An arginine on a helix of the target, a SKP1-like protein from Rosoideae, stood out in a site otherwise made largely of leucines, alanines and other aliphatic residues, with polar side chains along its borders. The binder was a 112-residue nanobody, numbered here sequentially rather than by an antibody scheme. All structures and changes in binding were computational predictions, and none was measured.

Target sequence: MSKVVRLRSSNNEVFEAAECMITMSKTIRTMINRFQDDQVVIIPLERVDSKTLATVREWCENHVTKSTQKQHQFVEGLDVDVLLHLLNTANYLDMKELGDHMREAIAERAQRKALEEIDPRSFHATVF

Starting nanobody sequence: EVQLVESGGGLVQAGGSLRLSCVASGIINDDQLLAWYRQPPGNERDWVATIIQGYTIYADSVKGRFTVSRDNAKNTLYLQMNSLEPEDTATYYCWDFDNNIWGQGTLVTVSS

The two are predicted to dock like this:
């Protein structure tokens, strides 16, 4: 049987690791490999709290189901400070796709704000 | 390895101004995401401002008072802080996403 992998947050909450997080996080995969003979593995993530882990899990699930609409809505619902926090988390977890998406989202948000300041009347339409 | 060094912090009276610098040991360019954060005494690190591709975003608490800018020729990120208030007291850090590095911080103390 496949081993059971759990994640322990910085605030000491324990969650079962979603398969998509194991697949996409090189940090998690590397830590799992250190316990090759164990049937149950608890991965301590000292720099990620449980709220952030839940947020990353949602992103992963949207990504693997290829739901671009849900992924777009997810990102649009987050403030810039949360996007930056997720970017830092992606570096810690070595999740390249998450990091790339957060950087793109931040850049798009910043460009949108700049266009609003130049001509607010024209911003209501999406500009490319 | 790239390192970031902040400077320009100090003691200033409320209403005053300071300009912080963050010098990178490596090349910085317009495609990098660079940010300023601050950590008030006894609190978590808070986002202040971000610059990417010449666009800037500010936290609501500093908008209109702080300006971030970049001088690529000097590999330096700046934070111009005007109309300083006691709640701006914090250690200020710069962050470079592409290299995943933080500076050591520079302390700003705003007295009333």
């Amino acid at each position: 049987m496949s081993k059971v992998v759990r994640l322990r947050s910085s605030n000491n909450e324990v969650f079962e690791a979603a398969e998509c997080m194991i697949t996409m996080s090189k940090t998690i995969r590397t830590m799992i490999n250190r316990f090759q003979d164990d049937q149950v593995v608890i991965i301590p993530l000292e720099r990620v709290d449980s709220k952030t882990l839940a947020t990353v899990r949602e992103w992963c699930e949207n990504h693997v189901t290829k739901s671009t609409q849900k992924q777009h809505q997810f990102v649009e619902g987050l403030d810039v400070d949360v996007l930056l926090h997720l970017l830092n988390t992606a570096n810690y977890l070595d999740m390249k796709e998450l990091g790339d998406h957060m950087r793109e989202a931040i850049a798009e948000r910043a460009q949108r704000k700049a266009l609003e300041e130049i001509d607010p009347r024209s911003f209501h339409a999406t500009v490319f | 390895e790239v390192q970031l060094v902040e400077s320009g912090g100090g003691l200033v009276q409320a209403g005053g101004s300071l300009r912080l610098s963050c010098v990178a040991s490596g090349i910085i360019n317009d495609d990098q995401l660079l940010a300023w954060y601050r950590q008030p005494p006894g609190n978590e690190r808070d986002w202040v401002a971000t610059i990417i591709q010449g666009y800037t975003i500010y936290a609501d608490s500093v908008k209109g008072r702080f300006t971030v800018s970049r001088d690529n020729a000097k590999n330096t990120l700046y934070l111009q802080m005007n109309s300083l208030e006691p709640e701006d007291t914090a250690t200020y850090y710069c962050w470079d996403f592409d290299n995943n590095i933080w500076g050591q911080g520079t302390l700003v103390t705003v007295s009333s």

In the starting model, the target's Arg103 formed a salt bridge with Asp98 of the binder's CDR3 and a backbone hydrogen bond with Asp31 of CDR1. The binder's Leu33, Ile52 and Phe97 also lay against this arginine, while framework Trp47 covered the target's Val80, Asp81 and Leu84. Each variant was made from the current lead, initially the starting design, and compared with it.

The first variant combined D31G, I52G, Y55K and I57N, and their predicted effect was to weaken binding greatly. In CDR2, Ile52 had rested on the target's Arg103 and Ala107, Tyr55 on Ala110, Gln111 and Ala114, and Ile57 on Val80, Arg109 and Ala110. No reliable pose emerged. Stripping so much nonpolar surface from one loop was a plausible cause, although the mutations could not be judged separately.

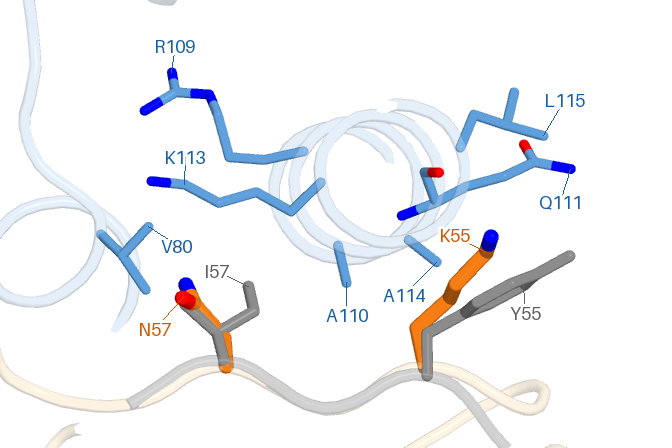
Y55K and I57N near the target's Val80, Ala110, Gln111 and Ala114, overlaid on the earlier pose, with old side chains gray, new ones orange and target residues blue. Here and below, any dashes link polar atoms that lie close in one sampled model; a bond that most other predictions lack is treated as absent in the text.

D31F with D98L was a probable impairment to binding, as modelled. Both binder aspartates had engaged the target's Arg103, and the variant could not be placed with confidence. Leucine cannot form a salt bridge, so the loss of Asp98 may have mattered, but a contribution from the bulky Phe31 could not be excluded.

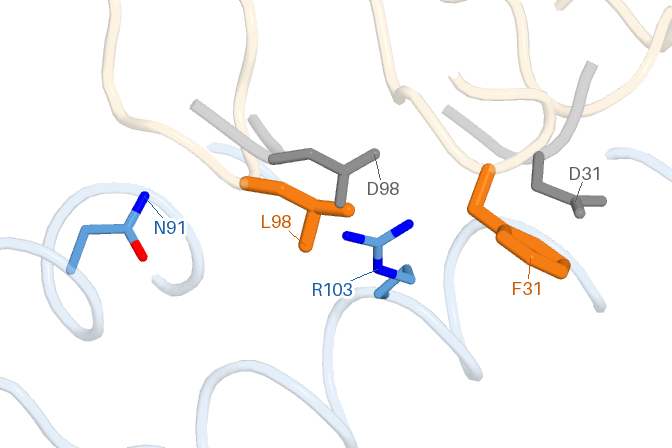
D98L and D31F overlaid on the earlier pose, beside the target's Asn91 and Arg103.

D31I, I52K, W95Y and F97I together produced far looser predicted binding than the current lead. In CDR3, Trp95 had contacted the target's Leu87 and Asn88, and Phe97 had reached Leu87, Asn91, Gly99 and Arg103. The new binding mode was uncertain. A lysine at position 52 would bring positive charge close to Arg103, and isoleucine at 97 lacks a flat ring, so there were several possible liabilities.

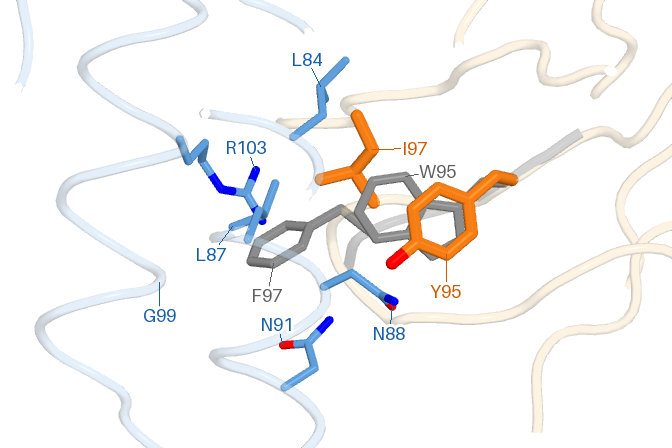
F97I and W95Y overlaid on the earlier pose, with the target's Leu87, Asn88, Asn91 and Arg103.

For T50K with F97W, the computed outcome was negative for binding. Thr50 of CDR2 had only grazed the target's Leu84 and Ile106, and the variant had no well-defined pose. A long, charged lysine might be poorly accommodated against those nonpolar residues, and tryptophan might have been too large for the space occupied by Phe97.

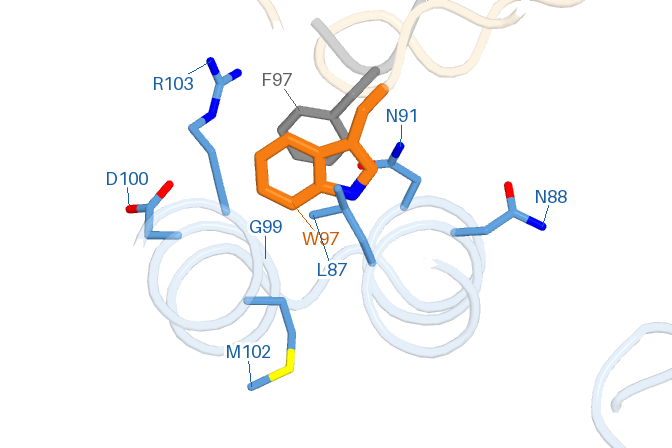
F97W overlaid on the earlier pose, among the target's Leu87, Asn91, Gly99 and Arg103.

The model estimated that Y55W, I57V, F97Y and N100Y jointly diminished binding. The binder's Tyr55 had hydrogen-bonded to the target's Gln111, and its Asn100, in CDR3, to Asn91. Three side chains grew while the one at position 57 shrank, but without a dependable structure the loss could not be traced to any of them.

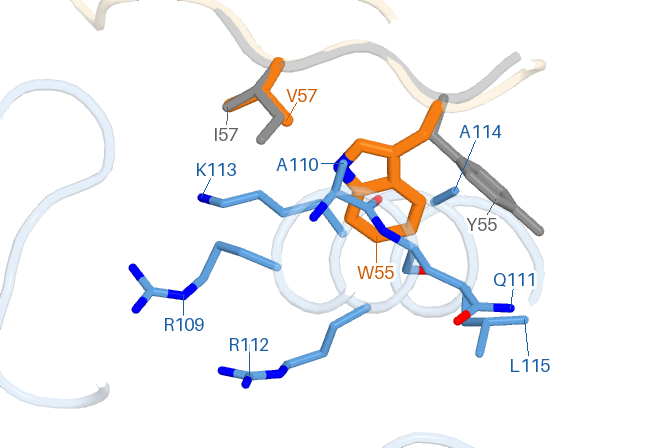
Y55W and I57V overlaid on the earlier pose, along the target's Arg109, Ala110, Gln111 and Ala114.

Y55F and I57K were predicted to make the binder inferior to the current lead. Its position on the target was unresolved. Phenylalanine lacks the hydroxyl of Tyr55, and lysine replaced an isoleucine that had lain against the target's Val80, Arg109 and Ala110. With the target's Lys113 also nearby, charge repulsion was a reasonable but unproven explanation.

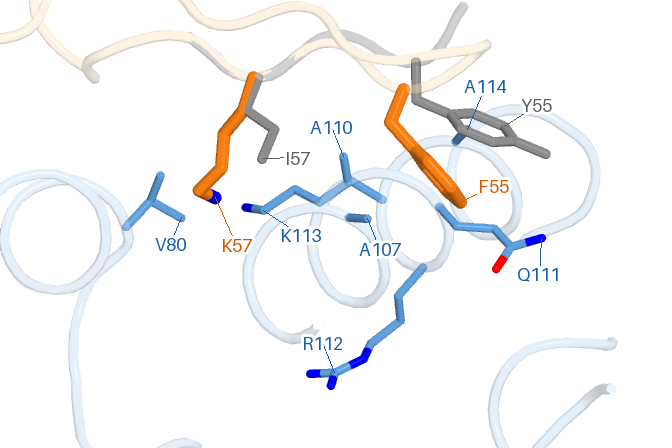
Y55F and I57K overlaid on the earlier pose, near the target's Val80, Ala110, Gln111 and Lys113.

The expected effect of T50A, I57Y, F97K and N100W was to weaken binding sharply. No trustworthy complex was obtained. The most drastic chemical change put lysine in place of the binder's Phe97, between the target's nonpolar Leu87 and positively charged Arg103, although the larger residues at 57 and 100 might also have interfered.

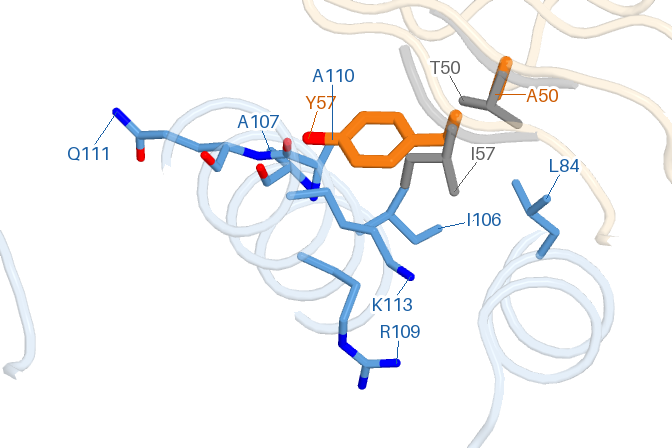
I57Y and T50A overlaid on the earlier pose, with the target's Leu84, Ile106, Arg109 and Ala110.

I52T alone was a probable impairment in the prediction. The binder's Ile52 had packed against the target's Arg103 and Ala107, whereas the threonine variant was not confidently positioned. Threonine keeps the branched shape but is shorter and polar, which suggested that this position needed a substantial hydrophobic side chain.

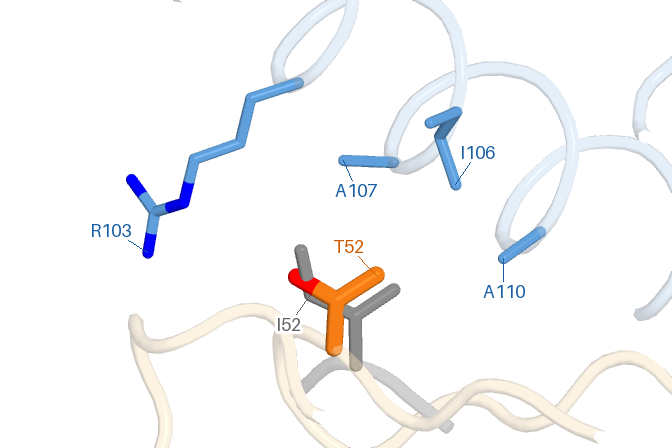
I52T with the target's Arg103, Ile106, Ala107 and Ala110.

N100F produced much tighter predicted binding, and this variant became the current lead. The binder's Phe100 still packed against the target's Asn91, despite giving up the hydrogen bond that asparagine had made there. Its neighbors adjusted as well: Phe97 gained the target's Leu84 and Asn88, and Trp95 left Leu87 but formed a hydrogen bond to Asn88. The hydrogen bonds from the binder's Asp31 to Arg103 and from its Tyr55 to Gln111 disappeared. Better seating of the aromatic CDR3 residues on the helix apparently outweighed those polar losses.

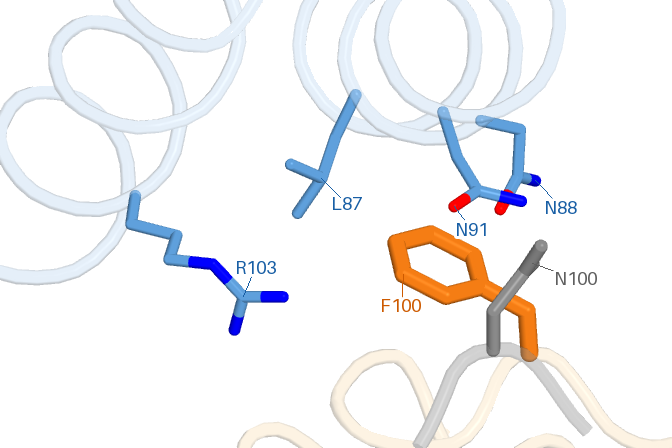
N100F with the target's Leu87, Asn88, Asn91 and Arg103.

For I57L with W95Y, the computed outcome was positive for binding, and both mutations were carried forward. Leu57 touched the same target residues as Ile57 had in the current lead, namely Val80, Arg109, Ala110 and Lys113. Tyr95 likewise preserved the packing and hydrogen bond to the target's Asn88. The unchanged contacts did not explain the gain, and neither mutation could be credited alone.

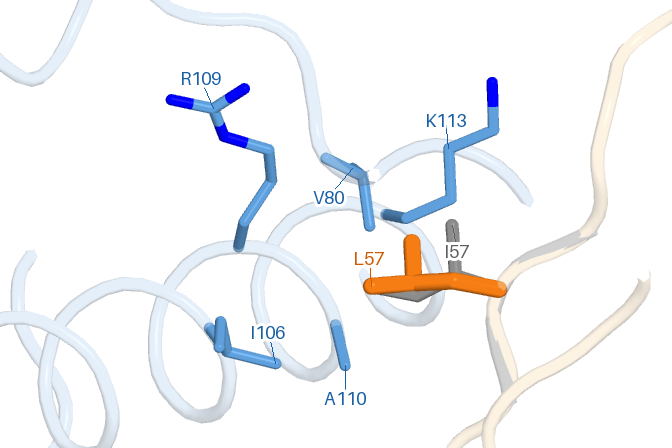
I57L with the target's Val80, Arg109, Ala110 and Lys113.

The model estimated that Y55F with F97W diminished binding severely. The binder's Phe97 now sat against the target's Leu84, Leu87 and Asn88, and the variant yielded no credible arrangement. Because Tyr55 had already lost its hydrogen bond, removing its hydroxyl seemed the milder change. Crowding by the larger Trp97 was the likelier cause, though it was not tested alone.

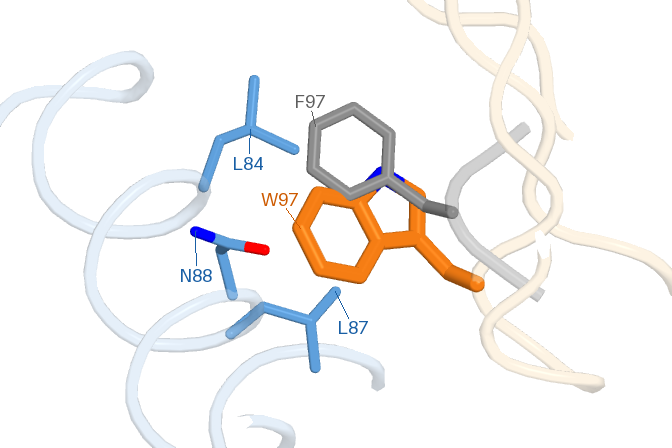
F97W with the target's Leu84, Leu87 and Asn88.

Y55L left the binder about on par with the current lead in predicted binding, and was not adopted at this step. Leu55 kept contact with the target's Ala110 and Gln111 but no longer reached Ala114. Neither the aromatic ring nor that outer contact therefore appeared essential.

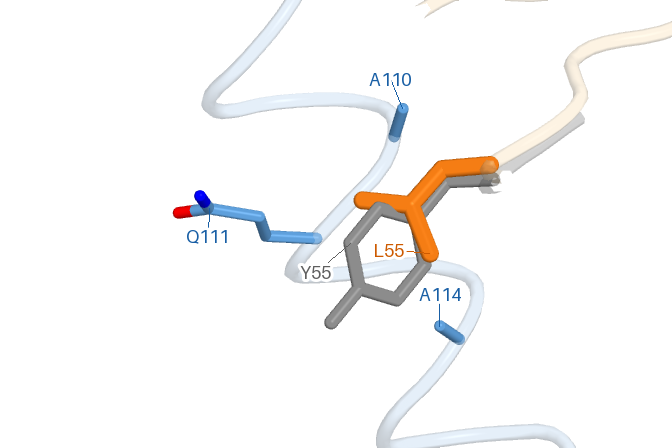
Y55L with the target's Ala110, Gln111 and Ala114.

The predicted effect of L57I, Y95W, F97Y and F100N was to weaken binding greatly. These mutations restored the starting sequence except for tyrosine at position 97, and much of the original contact pattern returned. The binder's Asn100 again hydrogen-bonded to the target's Asn91, and its Tyr55 to Gln111. Tyr97 lay against the target's Leu87, Asn91, Gly99 and Arg103, with a backbone hydrogen bond to Asn91, but missed Leu84 and Asn88. Undoing the earlier gains could account for the result, so the tyrosine's own effect remained unknown. The recovered hydrogen bonds evidently did not compensate.

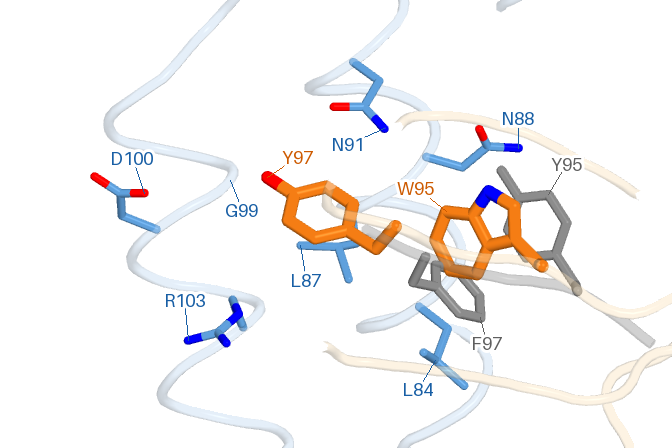
F97Y and Y95W with the target's Leu84, Leu87, Asn88, Asn91 and Arg103.

Q32E, L34Q, Y55L and Y95H together were a probable improvement in modelled binding, and all four entered the current lead. His95 maintained the packing and hydrogen bond to the target's Asn88, and Leu55 again covered Ala110 and Gln111. CDR1 positions 32 and 34 had no persistent contact with the target before or after. Elsewhere, the binder's Ile52 gained the target's Ile106, and its Phe100 gained Asn88. Since Y55L alone had been neutral, the benefit presumably involved the other mutations or their combination, perhaps through a small adjustment of the loops.

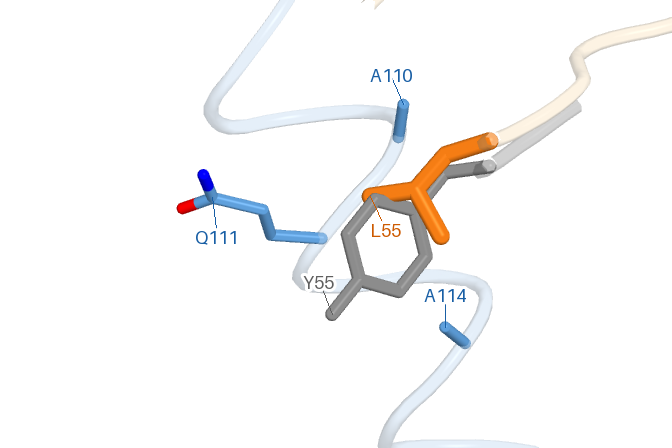
Y55L in this variant, with the target's Ala110, Gln111 and Ala114.

L33G with F97V produced far looser predicted binding than the current lead. The binder's Leu33 had covered the target's Leu84 and Ile106, while Phe97 packed on Leu84, Leu87 and Asn88 and made a backbone hydrogen bond to Arg103. The model could not settle on a pose. Truncating both side chains probably left the hydrophobic center of the site poorly filled.

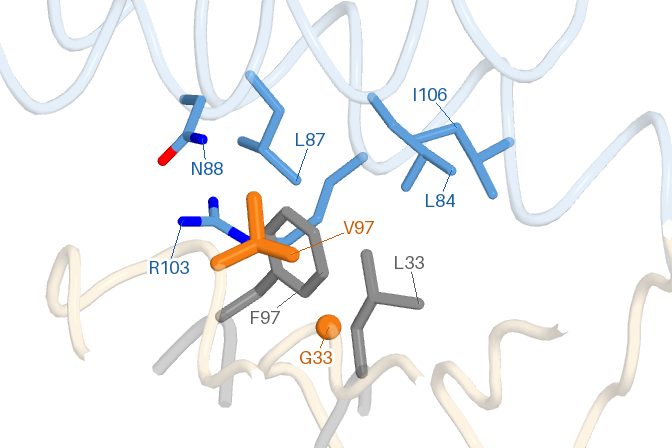
F97V and L33G with the target's Leu84, Leu87, Arg103 and Ile106.

For F97R, the computed outcome was strongly negative for binding. No reliable geometry was found, but this single mutation directly implicated position 97. Arginine would replace a nonpolar ring with a charged group against the target's Leu84 and Leu87, and close to Arg103. Lost packing, the cost of burying charge and repulsion could all have contributed.

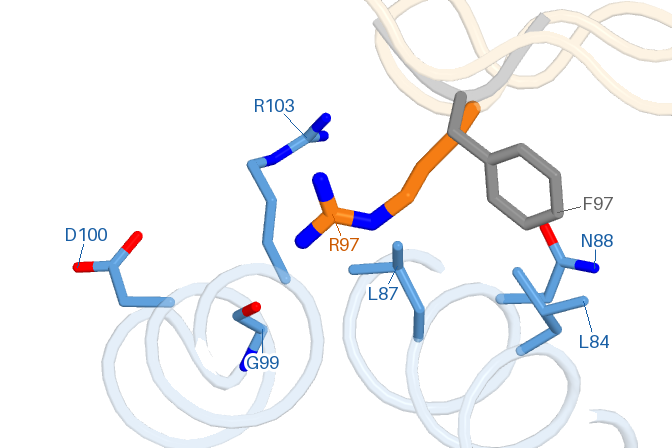
F97R overlaid on the earlier pose, among the target's Leu84, Leu87, Asn88 and Arg103.

The model estimated that I52L did not appreciably change binding, and Ile52 was retained. Leu52 stayed against the target's Ala107 but lost Ile106. Taken with I52T, this suggested that size and hydrophobicity mattered more here than the exact branching.

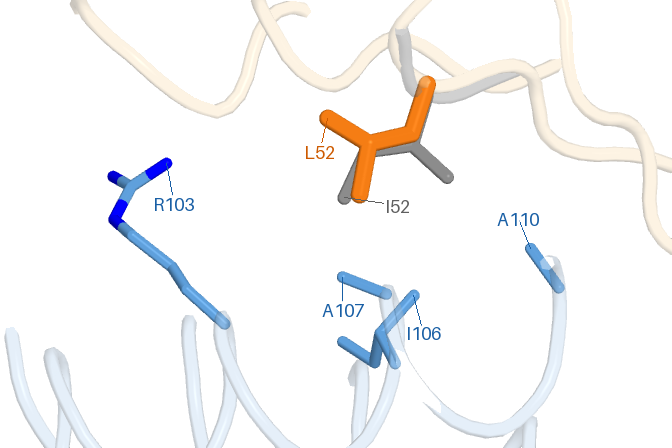
I52L with the target's Arg103, Ile106, Ala107 and Ala110.

The best design overall carried Q32E, L34Q, Y55L, I57L, W95H and N100F relative to the start. It was predicted to bind far better than the starting nanobody, with a confidently modelled interface.

Final nanobody sequence: EVQLVESGGGLVQAGGSLRLSCVASGIINDDELQAWYRQPPGNERDWVATIIQGLTLYADSVKGRFTVSRDNAKNTLYLQMNSLEPEDTATYYCHDFDNFIWGQGTLVTVSS

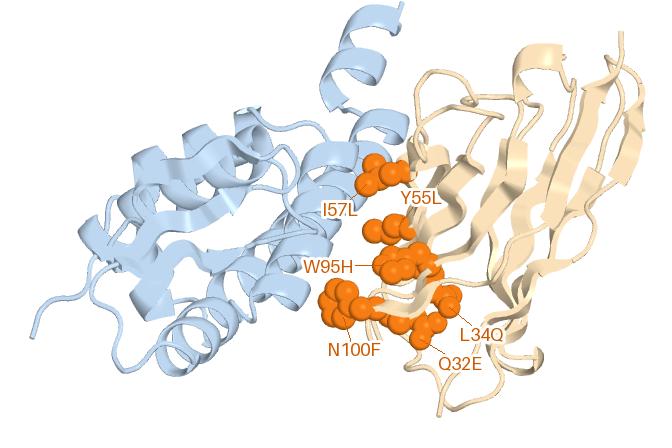
The final complex, with the target pale blue, the binder pale orange and side chains differing from the start shown as orange spheres.

The predictions favored a binder that covered the target's Leu84, Leu87 and Ile106 with hydrophobic side chains. Phenylalanines at binder positions 97 and 100 lay over Leu87 and Asn88, and Phe100 supplied the clearest gain from a single mutation. Leu33 and Trp47 completed the cover around Leu84, although Trp47 was never varied. In CDR2, isoleucine or leucine suited position 52 beside the target's Ala107, leucine or tyrosine served at 55 over Ala110 and Gln111, and leucine fitted at 57 between Val80 and Lys113. The polar contacts that persisted were a hydrogen bond from position 95 to the target's Asn88, available with tryptophan, tyrosine or histidine, and the salt bridge from Asp98 to Arg103.

The predictions disfavored a small polar residue at binder position 52 and arginine at 97, and every other replacement of Phe97 also occurred in a poorer variant. Lysines introduced at the interface, removal of Asp98 and truncation of Leu33 accompanied losses too, though only alongside other mutations. On this target, close nonpolar packing appeared to be worth more than preserving every peripheral hydrogen bond.